The binder, a nanobody, covered a helical surface of a DUF305 domain-containing protein from Pseudomonadota, where aliphatic side chains lay among acidic and basic ones. All structures and changes in binding described here were computed, and none was checked by experiment.

Target sequence: MQNSHSAEHHSHAASITSSFDDSPSTEAYRAVNERMHADMMIDATGDADVDFMRGMIPHHQGAIDMAKVALLYGKDPVVRALAETVIRAQDGEIAMMREWLDAQGQR

Starting nanobody, numbered sequentially rather than by an antibody scheme: DVQLVESGGGLVQPGGSLRLSCAASGRTFSTYEMGWFRQAPGKEREFIGAIDPSGDIAFYALSEYGRFTISRDNSKNTLYLQMNSLRPEDTAVYYCAATRSQLFDLEGEYDYWGQGTLVTVSS

Predicted structure:
């Protein structure tokens, strides 16, 4: 995307100095994204079930972390209600995925 | 169960810095999400920020953005709050708190609380 709101008629040129112009929510979402991507860089075993369960844990944790950011900084009641639902549901799924992996000896 | 004890509070001048510690006793510190809260005289308890169990991601209340840093050292069972550019409005009792739940709540969802440490910012 592009273009800051303080600048009129911007190009799509990359900005190297954007970090301290960002809002707190933008910085938080960036940190969540970076951790999620790093944690998802797991070598595949070749077992589709194991690879799914291993990869979905960090993906779910990333979704939970993004929902926490939305609850900290977001104001819209529909968005906030969804964020709460995401945290509750996906936390339970992570627990199940960890249990399944433990049972397979694939932690 | 975990027991939490805050330390490092005291008197500091405006513009100064202070580092609070929260020592955890009991087992499994590394499994807890940890939070910092404060309560100024006559005010409701205020969420400052939280840090995930690994210490990789911290979340900060908007009012404290840029001045405070939360970190943890799981090998020492200790949570930290680094406070910079302190103002008289930062005068409060500071609390650490712990939970294993990921049900986010700015207050009231944390299971374990410390007793608090007083920070006074005054010339």
């Amino acid at each position: 995307m592009q273009n800051s709101h303080s600048a009129e008629h911007h190009s799509h040129a990359a900005s190297i100095t954007s970090s301290f112009d960002d809002s707190p929510s933008t910085e938080a979402y960036r940190a969540v994204n970076e951790r999620m991507h790093a944690d998802m860089m797991i070598d595949a075993t070749g077992d589709a079930d194991v690879d799914f369960m291993r990869g979905m844990i960090p993906h779910h944790q990333g979704a939970i972390d993004m929902a926490k950011v939305a609850l900290l900084y977001g104001k819209d009641p529909v968005v906030r209600a969804l964020a709460e639902t995401v945290i509750r549901a996906q936390d339970g799924e992570i627990a199940m995925m960890r249990e399944w992996l433990d049972a397979q000896g694939q932690r | 169960d975990v027991q939490l004890v805050e330390s490092g509070g005291g008197l500091v001048q405006p513009g100064g810095s202070l580092r609070l510690s929260c020592a955890a006793s009991g087992r499994t510190f590394s499994t807890y999400e940890m939070g910092w809260f404060r309560q100024a005289p006559g005010k409701e308890r205020e969420f400052i920020g939280a840090i995930d169990p690994s210490g990789d991601i911290a979340f900060y209340a908007l009012s404290e953005y840029g001045r405070f840093t939360i970190s943890r050292d799981n090998s020492k069972n200790t949570l930290y709050l680094q406070m910079n550019s302190l103002r008289p409005e930062d005068t409060a009792v500071y609390y650490c708190a712990a939970t294993r739940s990921q049900l986010f709540d700015l207050e009231g969802e944390y299971d374990y609380w410390g007793q608090g440490t007083l920070v006074t910012v005054s010339s």

In the starting complex, CDR2 of the binder gathered around target R35 and laid F59 against target K68, V69 and L72. CDR1 formed a salt bridge from E33 to target K68, while CDR3 reached target Q61, K68, R88 and D91. Framework residues covered target P24, E27, L72 and Y73. Each variant was compared with the parent sequence, meaning the best design up to that point.

The complex with the binder bearing F59→V was predicted to be looser than with the parent sequence. The phenyl ring had rested on target K68, V69 and L72, and the variant could not be placed reliably. Valine was probably too short to fill that space.

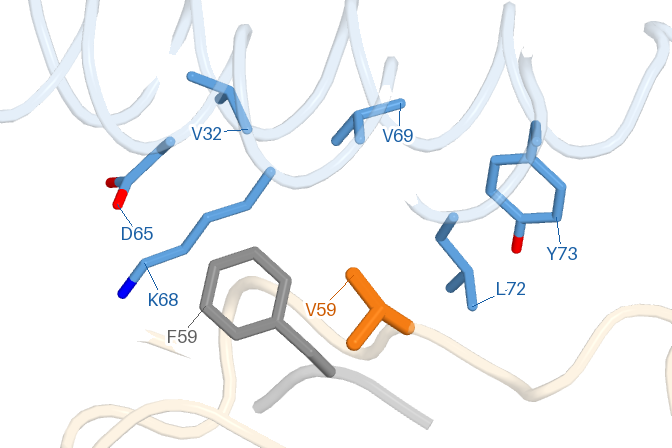
F59→V is shown with the old side chain in gray, the new one in orange, and target residues including K68, V69 and L72 in blue. Only one of the repeated predictions is pictured each time, with dashes for its possible hydrogen bonds; the discussion ignores those that don't recur across predictions.

The binder with Q102→N was expected to bind less avidly than the parent sequence. In CDR3, Q102 had hydrogen-bonded to target Q61, K68 and D91 and leaned on I64. No dependable pose emerged, but asparagine carries the same amide on a shorter chain, suggesting that reach mattered.

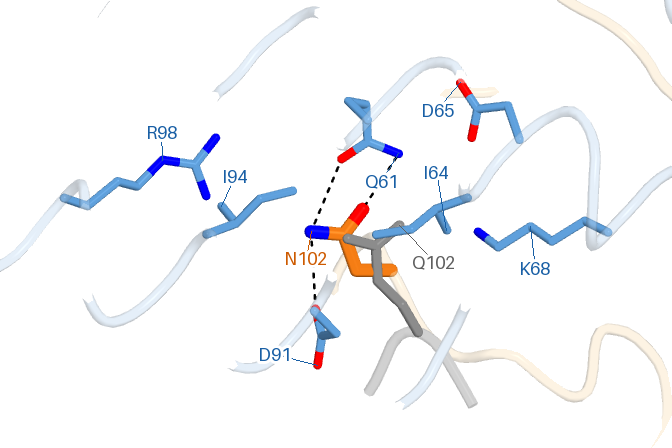
Q102→N is shown among target residues including Q61, I64, K68 and D91.

When L103→R was introduced, predicted binding improved greatly. In CDR3, leucine had touched target R88, whereas arginine lay along target L71 and I87 and formed a salt bridge with E84. Its long hydrocarbon stem and charged tip apparently suited a hydrophobic patch bordered by an acid. This variant became the parent sequence.

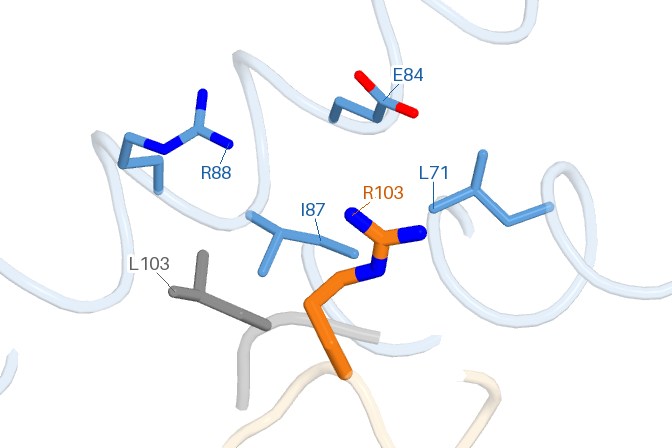
L103→R is shown with target L71, E84, I87 and R88.

The complex bearing S54→V and R103→D was predicted to be far looser than that of the parent sequence, and its geometry was uncertain. Valine lacked the hydroxyl of S54, which had hydrogen-bonded to target R35, and aspartate would bring a negative charge toward target E84. Either substitution could have been responsible.

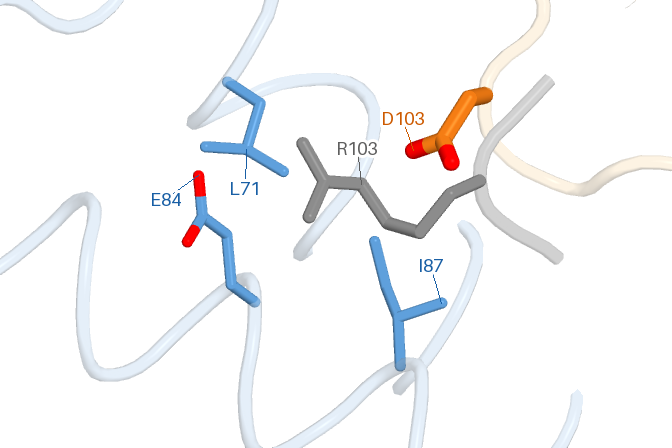
R103→D is shown with target L71, E84 and I87.

The binder with Q102→D was expected to bind far less avidly than the parent sequence. Glutamine had linked target Q61, K68 and D91 by hydrogen bonds while touching I64 and I87. The variant had no reliable pose, but aspartate is shorter, lacks the amide donor and may have been repelled by target D91.

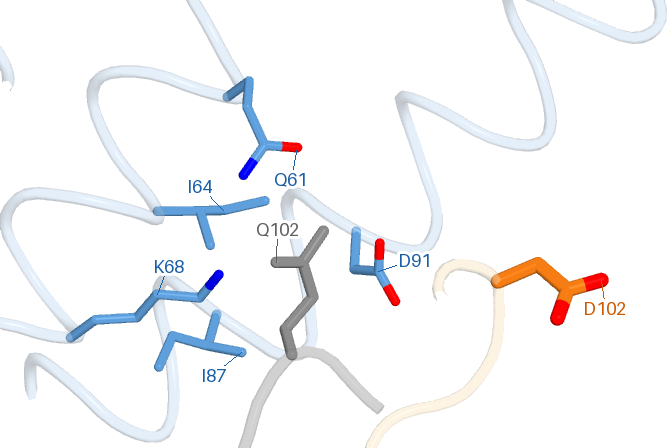
Q102→D is overlaid on the parent pose with target Q61, I64, K68, I87 and D91.

Introducing I57→H greatly weakened predicted binding. In CDR2, isoleucine had nestled against target V32 and R35, and the histidine variant could not be positioned with confidence. A rigid, polar ring was presumably a poor match for a contact made by an aliphatic side chain.

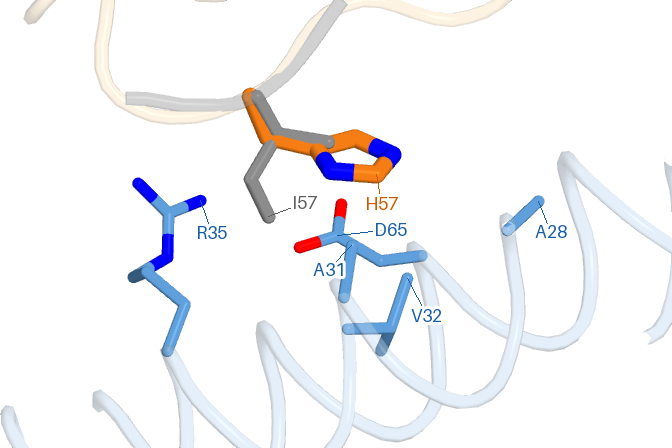
I57→H is overlaid on the parent pose with target A28, A31, V32, R35 and D65.

With F59→V, now alongside R103, the modelled complex was far looser than with the parent sequence. Phenylalanine had covered target D65, K68 and V69 in this background, but valine reached only L72. New contacts from binder I57 to target A31 and from binder Y65 to target E27 evidently did not compensate.

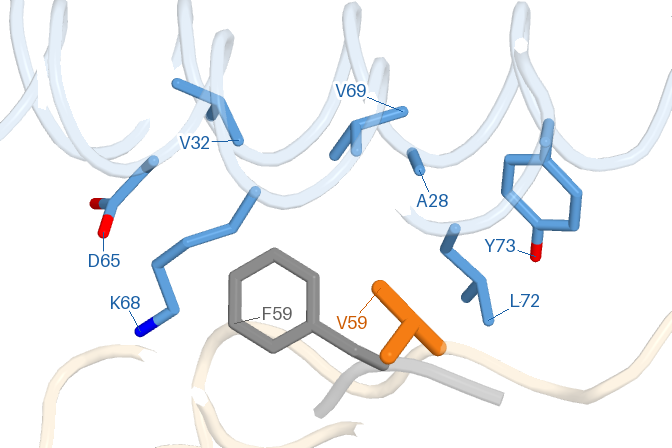
F59→V is shown among target residues including D65, K68, V69 and L72.

The binder with F59→M was expected to bind about as avidly as the parent sequence. Methionine lost the contact with target D65 but kept those with K68 and V69, suggesting that hydrophobic reach mattered more than aromaticity. F59 was retained.

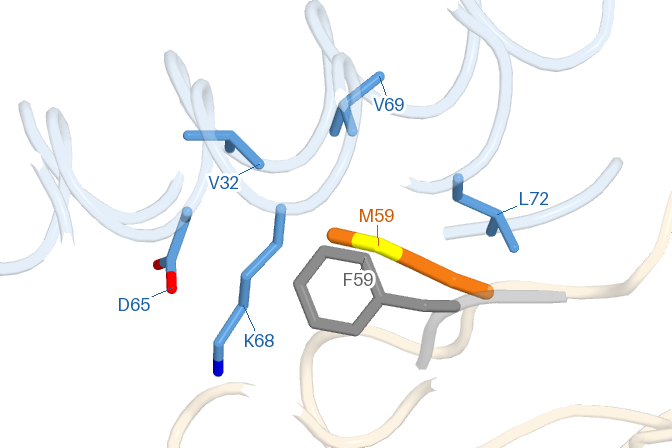
F59→M is shown with target V32, D65, K68, V69 and L72.

When F59→Y and R103→L were introduced together, predicted binding was greatly weakened, and no trustworthy pose remained. Restoring leucine removed the charge that had paired with target E84, which could account for the loss given the earlier effect of L103→R. The effect of tyrosine near target K68 and V69 could not be separated.

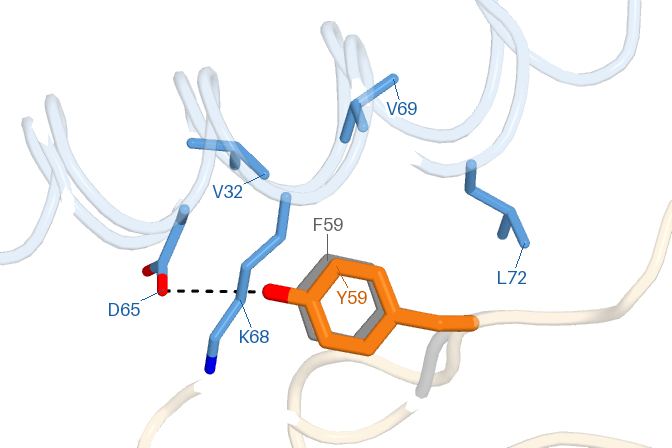
F59→Y is shown with target V32, D65, K68, V69 and L72.

The complex bearing F59→I and F104→E was predicted to be far looser than that of the parent sequence. Both rings had lain against target K68, with F59 also covering target D65 and V69. Losing so much nonpolar surface was a plausible cause, although the pose was unresolved and neither substitution was tested alone.

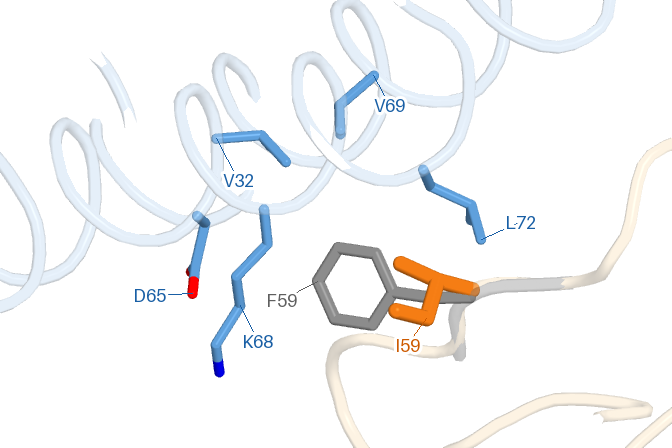
F59→I is overlaid on the parent pose with target V32, D65, K68, V69 and L72.

The binder with I57→L was expected to bind more avidly than the parent sequence. Leucine kept the contacts with target V32 and R35 and added A31 and D65, probably because branching farther from the backbone fitted this site better. Elsewhere, binder Y65 gained a hydrogen bond to target E27, while binder D56 lost its packing and salt bridge with target R35. L57 was carried forward with R103.

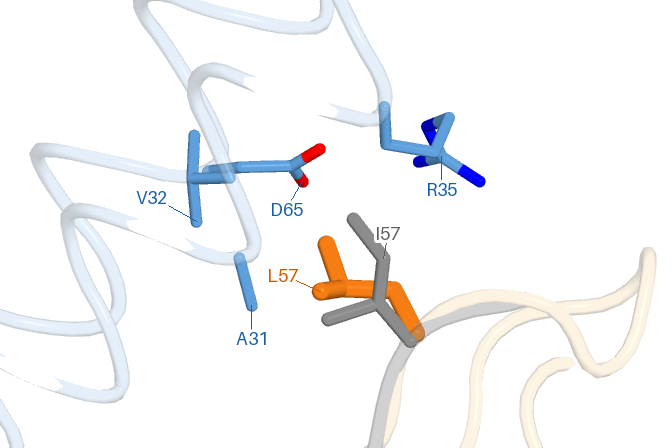
I57→L is shown with target A31, V32, R35 and D65.

When R103→K was introduced into this new parent sequence, computed binding was greatly weakened. Arginine had engaged target L71, E84 and I87, whereas lysine made no persistent contact, and binder Q102 no longer packed against target K68. Positive charge alone thus seemed insufficient without the reach and broad hydrogen-bonding edge of the guanidinium group.

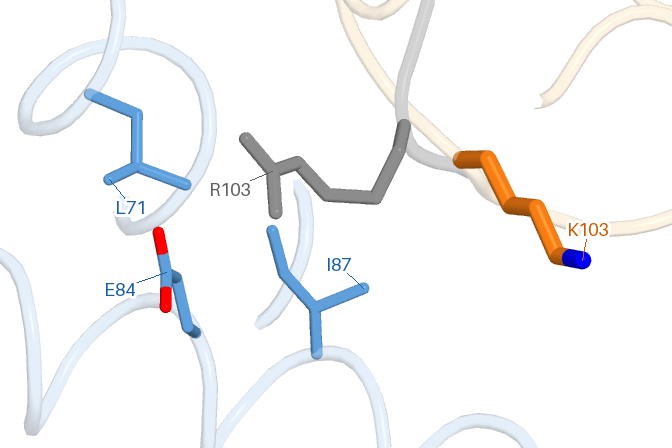
R103→K is shown with target L71, E84 and I87.

The complex bearing E33→T and F59→Y was predicted to be about as tight as that of the parent sequence. Threonine gave up the salt bridge to target K68, and tyrosine stayed against target K68 and V69 but left D65. Binder D56 regained its salt bridge with target R35. The substitutions may have been individually tolerated or may have offset each other, and neither was kept.

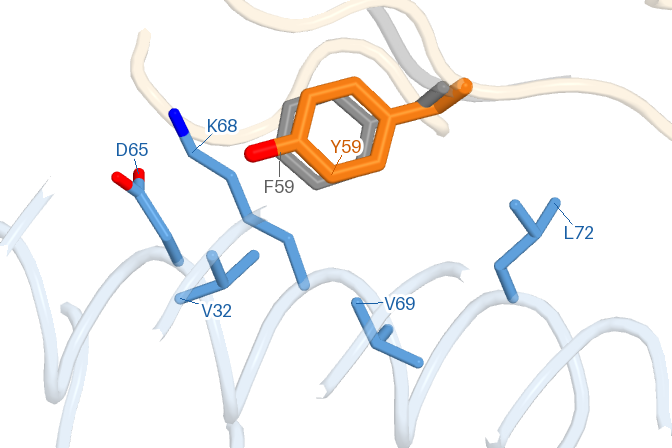
F59→Y is shown beside target V32, D65, K68, V69 and L72.

The binder with E33→Q and L57→Y was expected to bind far less avidly than the parent sequence, and it could not be placed reliably. Glutamine removed the charge that had paired with target K68, while tyrosine put a large ring where leucine had fitted among target A31, V32, R35 and D65. The earlier results with T33 and H57 made crowding at position 57 the likelier cause, though this was not isolated.

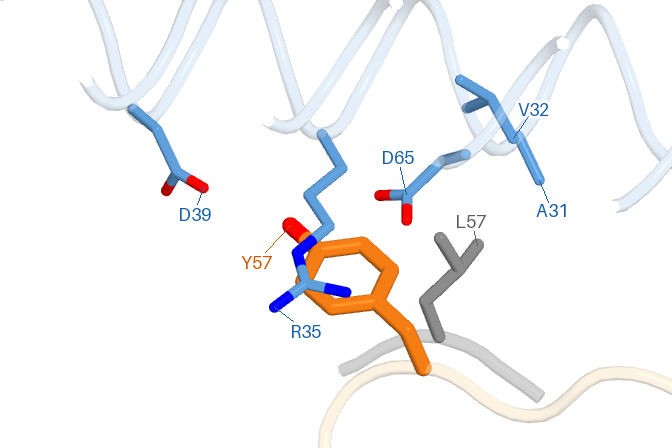
L57→Y is shown with target A31, V32, R35, D39 and D65.

Introducing D56→T left predicted binding essentially unchanged. In CDR2, aspartate had only grazed target R35, whereas threonine hydrogen-bonded to it. The new bond may simply have balanced the loss of a negative charge near the arginine. The parent sequence stayed as it was.

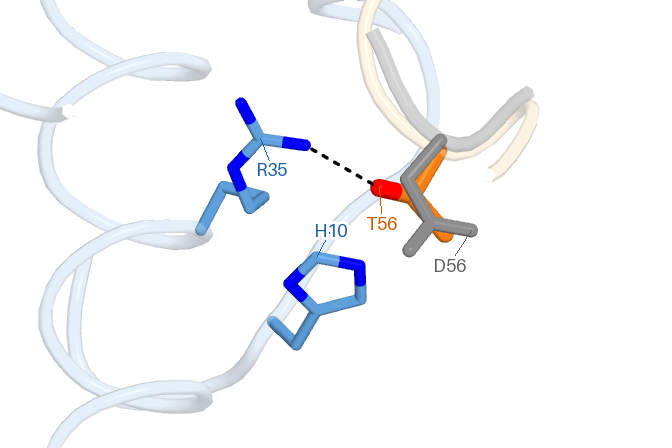
D56→T is shown with target H10 and R35.

The complex bearing D56→T and F104→P was predicted to be tighter than that of the parent sequence. Threonine again hydrogen-bonded to target R35, and proline rested on target K68 as phenylalanine had. Because D56→T alone had been neutral, the gain probably came from proline, by itself or together with threonine. The contacts did not explain it, although proline may have stiffened CDR3 in a suitable shape. Both substitutions were kept.

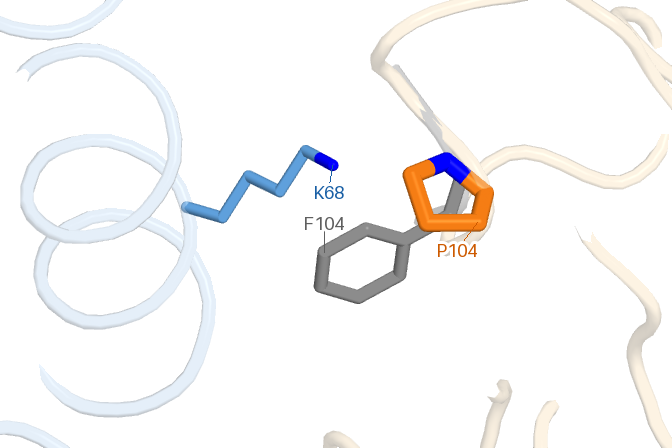
F104→P is shown with target K68.

The best design overall combined D56→T, I57→L, L103→R and F104→P. Its interface was modelled with confidence, and it was predicted to bind far more tightly than the starting nanobody.

Final sequence: DVQLVESGGGLVQPGGSLRLSCAASGRTFSTYEMGWFRQAPGKEREFIGAIDPSGTLAFYALSEYGRFTISRDNSKNTLYLQMNSLRPEDTAVYYCAATRSQRPDLEGEYDYWGQGTLVTVSS

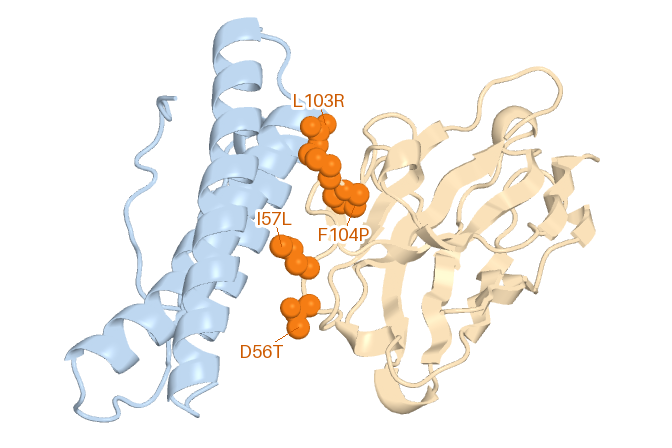
The final complex is shown with the target in pale blue, the binder in pale orange and the side chains that differ from the start as orange spheres.

Taken together, the predictions favored an interface carried by binder positions 57 and 59 in CDR2 and 102 and 103 in CDR3. Position 57 did best with leucine against target A31, V32, R35 and D65, and position 59 called for a long or large hydrophobic side chain, such as phenylalanine or methionine, over target K68 and V69. Glutamine was favored at 102 to link target Q61, K68 and D91, and arginine at 103 to cross target L71 and pair with E84. Proline was favored at 104 in the presence of T56, while position 56 itself accepted aspartate or threonine.

The predictions argued against valine at 59, shorter side chains at 102, histidine and probably other rings at 57, and replacing arginine at 103. Even conservative exchanges, such as glutamine to asparagine or arginine to lysine, lowered predicted binding, so this surface appeared to demand side-chain length and shape as well as matching polarity and charge.